Variants of a minibinder against a HEAT repeat protein

The target is a HEAT repeat domain-containing protein from Eubacteriales.

Target sequence: MGVSLKKIEKWEQKRKEKKLLSVLLNNGNDEIRIHAIRALASFDSLDVINSLVNLLRDRNPEIRLAAVETLGKIGSGKAVEFVKFMVEKESDEKVKEAAKNALAAIKEKAKQEESA

Starting binder, the first reference: NDDDDLDDEEELLDDLKLLAIYYANMVIEKLIIAKMNGDDDEEVDEEIAEEHMAEFIAEARKNFIVTEDILDDAVDDLQDFIDGVKAYVAAFGQ

Predicted starting complex, target first:
């Protein structure tokens, strides 16, 4: 069953979290998976965070890149230890730089929550 | 609508995968922290894995209507995953 970019956009707009997560879990098309990963940036449930953290170990560096960038946009402290490990151990330089940026973004969001 | 109705069994399998990912991430996080602190130990790593597997099984039975065949397959998959992560974390930094 094919999933299109148009469906990803519709599911994001209608906040169909489970549909977007199903793409990450079962779809073998990495281009479509990347779009679903990015669509999850406005979601912050535990299922979303854990699914993105799992993708930090994906064999495809483009998937790892999209996952860590999206975790940075969400800004959840639940990902901190996984992103720190990624900064230290990631071999792809582009992905490592994105992991550093995501870690900084998580720290910035924690500051904003303290000043509220 | 027709697309959503045909996915009921797929949704159960997805939910079980999400639960397994949750427990796998808890195991991985603890192994990473232990490795980074220099505190990793084979017996501690095995205890962590066994405790989280037992909780996965208990939560799967509590939250889902699963057959023993489906649960056994999920347990085998999660155990294979945990074994691979233990080897990966242990070899890292060589």
């Amino acid at each position: 069953m094919g999933v299109s970019l148009k469906k990803i956009e519709k599911w994001e707009q209608k906040r169909k979290e489970k549909k977007l997560l199903s793409v990450l879990l079962n779809n073998g098309n990495d281009e479509i998976r990347i779009h679903a990963i990015r669509a999850l940036a406005s979601f912050d449930s535990l299922d979303v965070i854990n699914s993105l953290v799992n993708l930090l170990r994906d064999r495809n560096p483009e998937i790892r890149l999209a996952a860590v960038e999206t975790l940075g946009k969400i800004g959840s402290g639940k990902a901190v230890e996984f992103v720190k490990f990624m900064v230290e151990k990631e071999s792809d330089e582009k992905v490592k730089e994105a992991a550093k940026n995501a870690l900084a973004a998580i720290k910035e969001k924690a500051k904003q929550e303290e000043s509220a | 609508n027709d697309d959503d109705d045909l996915d009921d069994e797929e949704e159960l399998l997805d939910d079980l995968k999400l639960l397994a990912i949750y427990y796998a991430n808890m195991v991985i996080e603890k192994l990473i922290i232990a490795k980074m602190n220099g505190d990793d130990d084979e017996e501690v790593d095995e205890e962590i894995a066994e405790e989280h597997m037992a909780e996965f099984i208990a939560e799967a039975r509590k939250n889902f209507i699963v057959t023993e065949d489906i649960l056994d397959d999920a347990v085998d998959d999660l155990q294979d995953f945990i074994d691979g992560v233990k080897a990966y974390v242990a070899a890292f930094g060589q």

All structures and outcomes here are computed predictions, and no binding has been measured.

1. What I32L does, basically, is reduce predicted binding. The binder's Ile32, in helix 1, rests against target Phe85, whereas the leucine variant cannot be placed reliably on the target. The two side chains are equal in size, so the shape of the branched isoleucine probably matters.

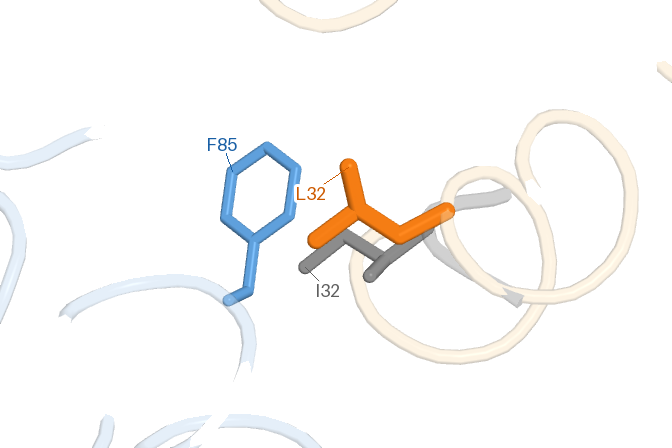
I32L laid onto the reference pose near target Phe85, with the old side chain gray, the new one orange and the target blue. In every panel, a dashed line is a polar contact in that particular model; a bond that most other predictions lack is treated as absent in the text.

2. With E10Y and Y22D, predicted target engagement falls far below that of the reference. The binder's Glu10 only grazes target Ser22 and Asn26, while its Tyr22 lies against target Leu46. The variant has no dependable pose. A carboxylate may sit poorly beside that leucine and target Asp47, but the two mutations cannot be separated here.

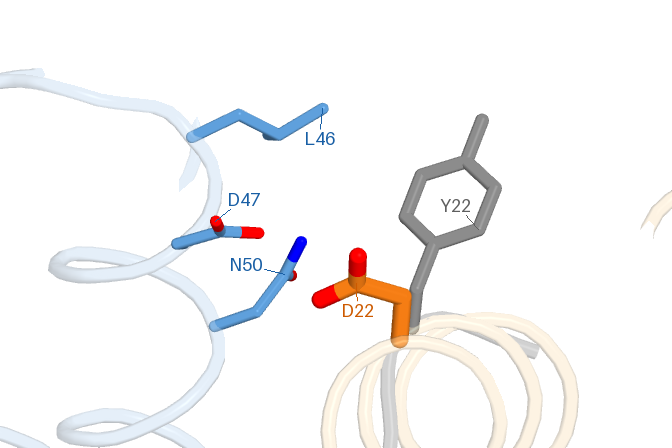
Y22D on the reference pose, with target Leu46, Asp47 and Asn50.

3. Binding after Y22L is predicted to be much weaker, again without a well-defined complex. Leucine might seem a natural partner for target Leu46, yet it cannot stand in for the tyrosine. Perhaps this position benefits from a long side chain with a polar end.

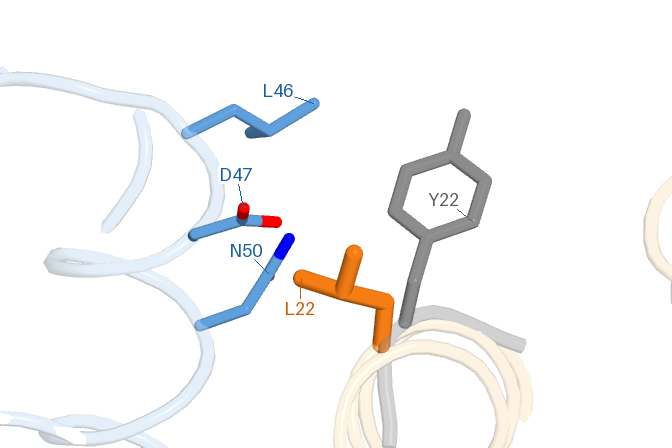
Y22L on the reference pose, with target Leu46, Asp47 and Asn50.

4. I33S leaves the design a far weaker binder in the prediction, with its placement uncertain. The binder's Ile33 leans on target Glu81. Even a charged residue offers methylene groups for packing, and serine is probably too small and polar to use them.

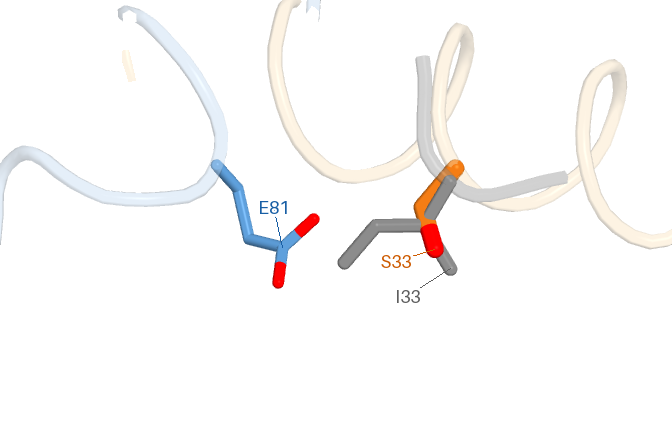
I33S on the reference pose, beside target Glu81.

5. Should N25H and F92W be adopted, the target is expected to be held much more weakly. The binder's Asn25 hydrogen-bonds to both backbone and side chain of target Asn50 and touches Phe82. Its Phe92, in the terminal loop, meets target Phe85 and Lys89. Both replacements add bulk, but without a trustworthy pose or separate mutations, neither can take the blame.

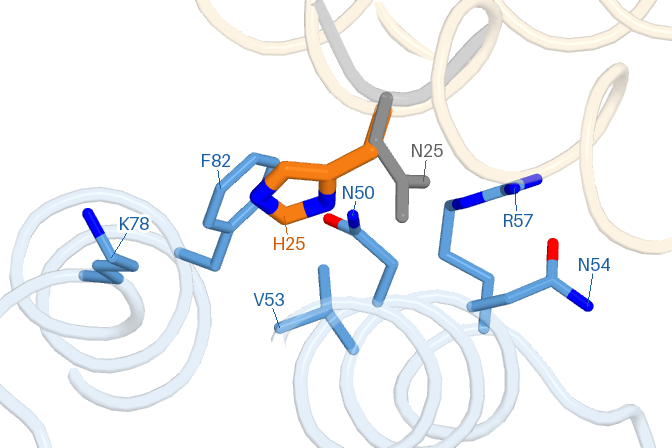
N25H on the reference pose, among target residues including Asn50, Val53 and Phe82.

6. The modelled interaction of the D14L variant gains a great deal of strength, and it becomes the reference. The binder's Asp14, in helix 1, hydrogen-bonds to target Ser22 and Asn26 and touches Leu25. Leucine instead settles against target Lys18, Leu21 and Ser22, plausibly covering nonpolar surface without the cost of burying a charge. Farther off, the binder's Asp4 picks up salt bridges to target Lys10 and Lys14 and a hydrogen bond to Trp11.

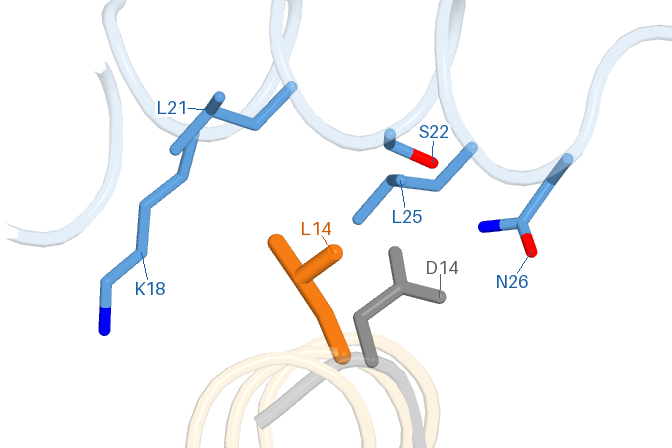
D14L with target Lys18, Leu21, Ser22, Leu25 and Asn26.

7. What N25D and I28L do together is sharply reduce predicted binding, leaving no reliable pose. In the reference, the binder's Asn25 bonds to the backbone of target Asn50 and lies against Val53 and Phe82, while its Ile28 meets target Arg57 and Phe82. Aspartate lacks the amide's hydrogen-bond donor, which could explain the loss, although the altered branching at position 28 may contribute.

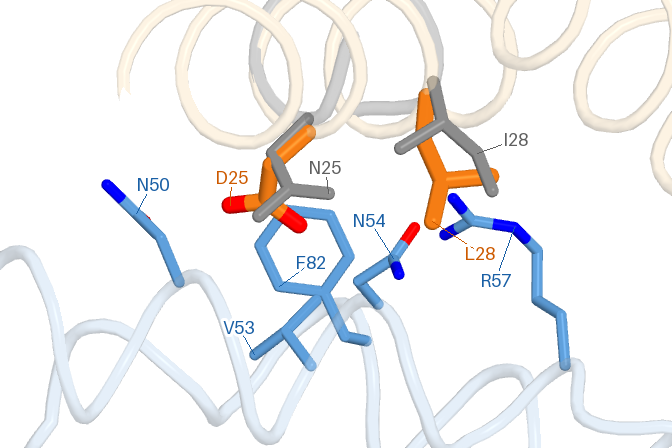
N25D and I28L on the reference pose, with target Asn50, Val53, Arg57 and Phe82.

8. The computed effect of N25Y on target engagement is a large drop from the reference. With Asn25 alone replaced, the binder no longer finds a convincing position. I suspect the space by target Asn50, Val53 and Phe82 suits a small amide and cannot take an aromatic ring while preserving the backbone hydrogen bond.

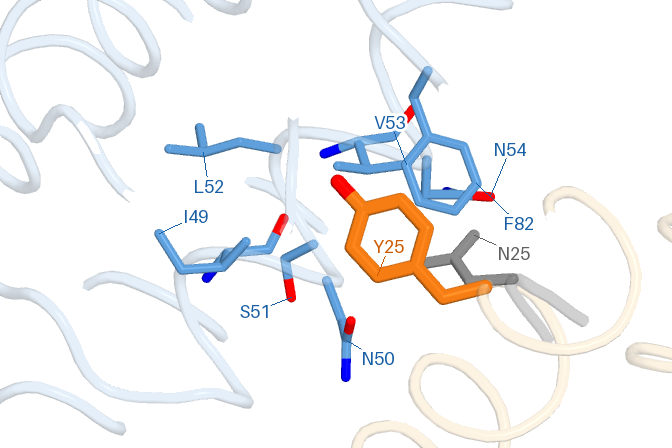
N25Y on the reference pose, among target residues including Asn50, Val53 and Phe82.

9. Binding after V89W and F92Y is predicted to be stronger, and both mutations enter the reference. In helix 3, the binder's Val89 hardly reaches target Phe85, whereas tryptophan lies against it. Binder residue 92 leaves target Phe85 and Glu88 for Arg59 and Arg64, hydrogen-bonding to the Arg59 backbone and, through its own backbone, to target Ser91. The binder's Asn25 also gains a bond to target Arg57. The larger ring and the added hydroxyl could each help.

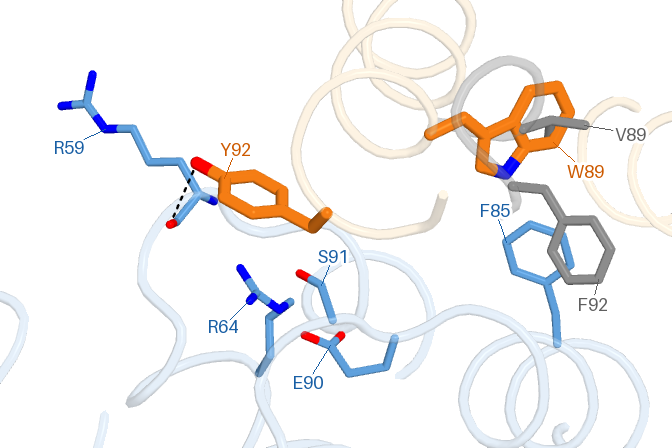
V89W and F92Y, with the old binder laid onto the new pose, near target Arg59, Arg64, Phe85 and Ser91.

10. I21F with G93P leaves a much weaker predicted binder. The binder's Ile21 fits against target Leu25, Asn50 and Asn54, and phenylalanine trades Asn50 for Ser51. Hydrogen bonds from binder Lys17 to target Asn26 and from binder Asn25 to target Arg57 disappear, as though the ring displaces helix 1. Binder residue 93 only skims target Lys89 either way, but a backbone effect of proline cannot be excluded.

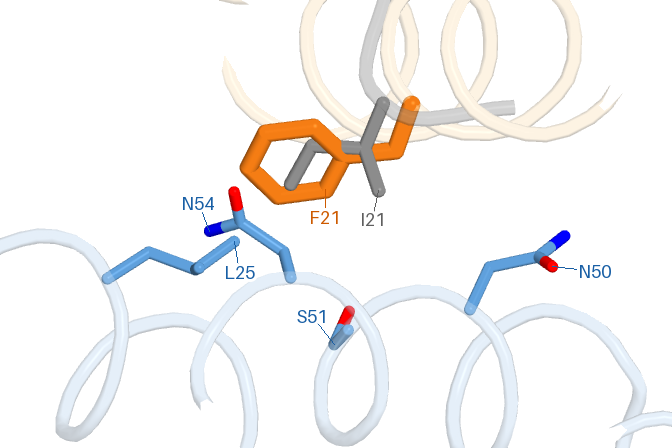
I21F with target Leu25, Asn50, Ser51 and Asn54.

11. Should W89V be adopted, the target is expected to be held more weakly. Valine does not maintain the tryptophan's contact with target Phe85. Helix 1 loses contacts too, with binder Glu29 and Ile33 leaving target Glu81, and binder Met36 leaving target Glu88. In this background, the large ring seems to steady that end of the interface.

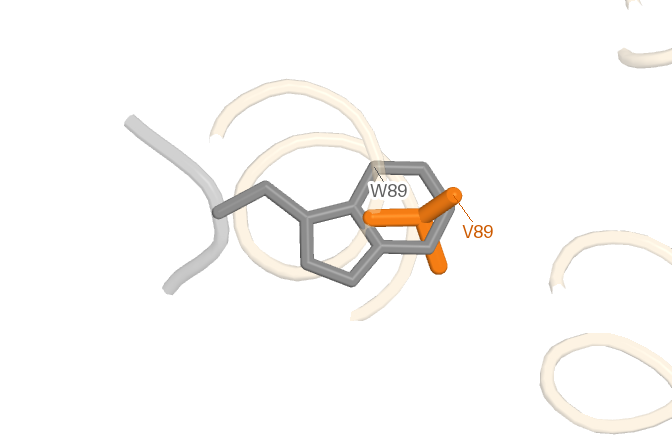
W89V, with the old binder laid onto the new pose and no target residue near enough to draw.

12. The modelled interaction of the A60V and Y92F variant keeps about the strength of the reference, which stays unchanged. Binder position 60, in helix 2, has no lasting target contact with either side chain. Phe92 gives up the tyrosine's hydrogen bonds but lies along target Phe85, Lys89, Glu90 and Ser91, while binder Tyr88 swaps a bond to target Glu90 for one to the Leu56 backbone. These exchanges appear to balance.

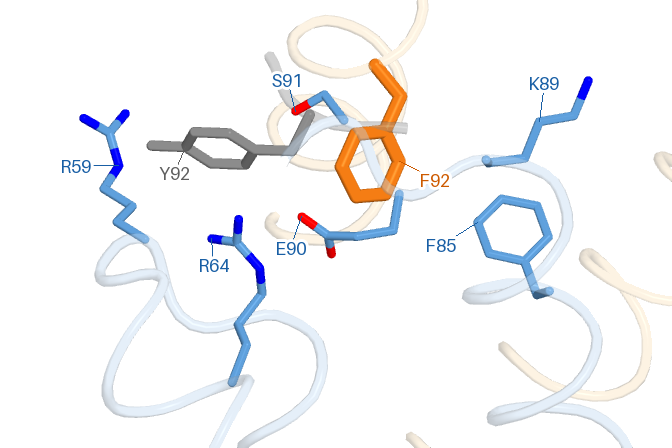
Y92F with target Arg59, Arg64, Phe85, Lys89, Glu90 and Ser91.

13. What Y22R and Y92F do is leave predicted binding roughly as it is, and neither is kept. The binder's Phe92 again finds target Phe85, Lys89 and Glu90. Its Arg22 merely brushes target Leu46 and Asn50, so the tyrosine's firm contact with Leu46 seems dispensable here. Arginine is also long and polar-tipped, but the background has changed since Y22L, and the contacts do not explain the contrast.

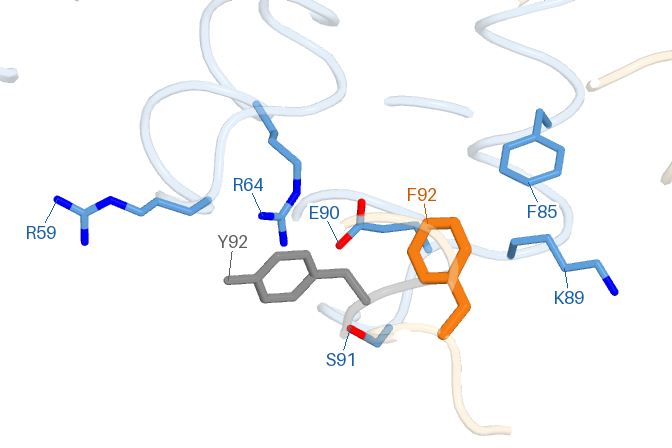
Y92F among target residues including Arg59, Phe85, Lys89 and Glu90.

14. With W89I and Y92Q, computed target engagement is reduced relative to the reference. The binder's Ile89 has no stable hold on target Phe85. Its Gln92 reaches target Phe85 and Lys89 but lacks the tyrosine's bonds to Arg59 and Ser91. The loss resembles that with W89V, although removing either aromatic ring could be responsible.

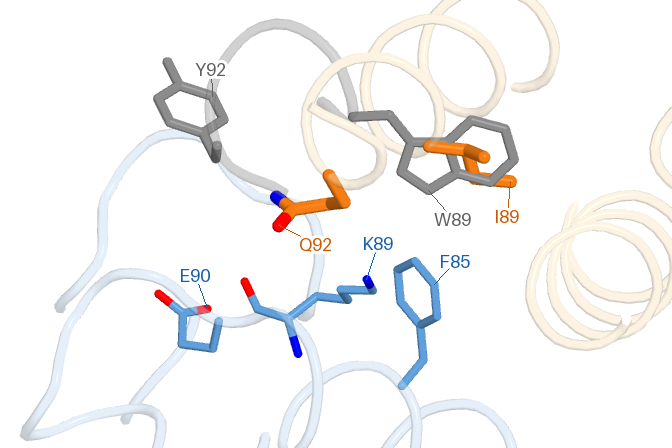
W89I and Y92Q, with the old binder laid onto the new pose, near target Phe85, Lys89 and Glu90.

15. Binding after K17G is predicted to be weaker. The binder's Lys17 uses both parts of its side chain, lying across target Leu25 and hydrogen-bonding to Asn26. Glycine retains only a glancing contact with Leu25, and its flexibility may also destabilize helix 1.

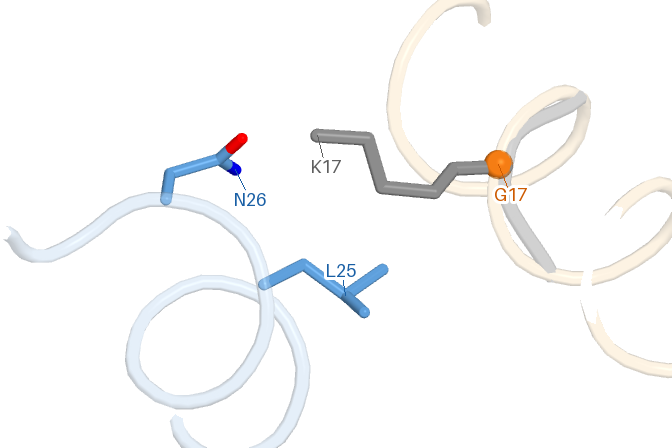
K17G with target Leu25 and Asn26.

16. V85G with W89V leaves a stronger predicted binder, which becomes the reference. The binder's Val85 presses on target Arg57, which glycine scarcely touches. Val89 now reaches target Phe85, and binder Tyr92 gives up its bond to target Arg59 to lie on Phe85 and Glu88. Since W89V alone is unfavorable, the difference comes from V85G. Removing that side chain may let helix 3 settle where valine is large enough.

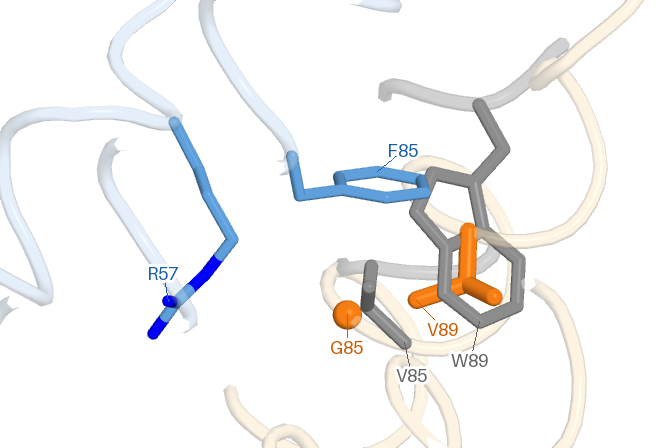
V85G and W89V, with the old binder laid onto the new pose, near target Arg57 and Phe85.

17. Should N25E and I32A be adopted, the target is expected to be held far more weakly, with no clear binding pose. The binder's Asn25 now bonds to target Asn50 and Arg57, and its Ile32 spans target Phe82 and Phe85. Glutamate is longer than asparagine and lacks its donor, while alanine removes most of the surface facing the two rings. Either change might suffice.

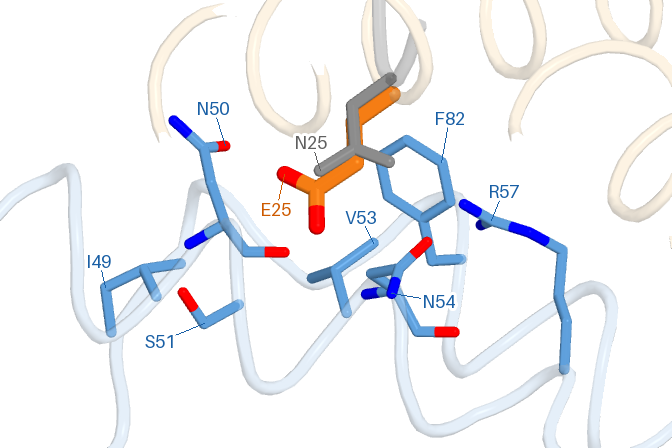
N25E on the reference pose, among target residues including Asn50, Val53, Arg57 and Phe82.

18. The modelled interaction of the L18Y variant loses strength against the reference. Tyrosine touches the same target residues as the binder's Leu18, namely Leu21, Leu25 and Asp47. However, binder Ile21 loses target Leu25 and binder Ile28 loses target Arg57, suggesting that the extra bulk props helix 1 away from the surface.

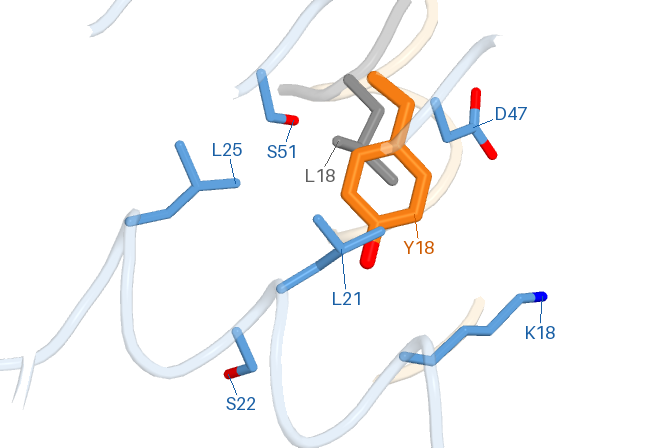
L18Y among target residues including Leu21, Leu25 and Asp47.

The best design overall is variant 16, which differs from the start by D14L, V85G and F92Y. Its predicted binding is far better than that of the start, and its interface is modelled with confidence.

Final sequence: NDDDDLDDEEELLLDLKLLAIYYANMVIEKLIIAKMNGDDDEEVDEEIAEEHMAEFIAEARKNFIVTEDILDDAVDDLQDFIDGGKAYVAAYGQ

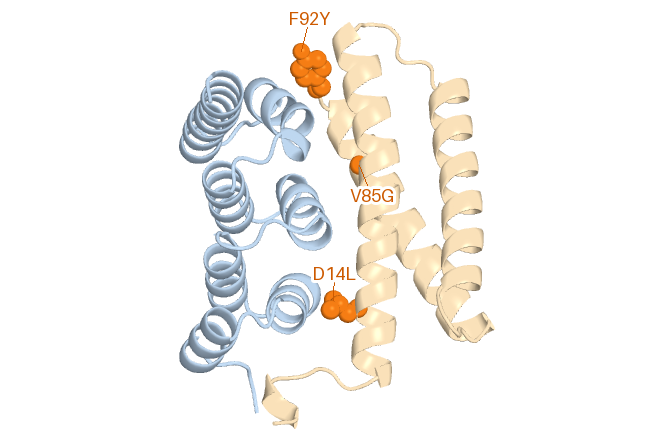
The final complex, with the target pale blue, the binder pale orange and the side chains that differ from the start as orange spheres.

The predictions favor a binder whose helix 1 presents a closely fitted row of aliphatic side chains. Leu14, the clearest single gain, joins Leu18 and Ile21 on the surface around target Leu21 and Leu25. Farther along, binder Ile28, Ile32 and Ile33 cover target Phe82, Phe85 and Glu81. Two polar binder residues complete the row: Lys17 reaches target Asn26, and the small amide of Asn25 bonds to target Asn50 and Arg57. The binder's acidic N-terminal region pairs with target lysines, although those salt bridges are not tested directly.

Around target Phe85, the favored arrangement is binder Gly85 with Val89, supported by Tyr88 and an aromatic residue at 92. If the binder keeps Val85, tryptophan is preferred at 89, so these positions are best chosen together. The predictions argue against aspartate at binder position 14, extra bulk at 18 and probably 21, leucine at 22 or 32, cutting back Lys17 or Ile33, and replacing Asn25 with a larger or acidic residue.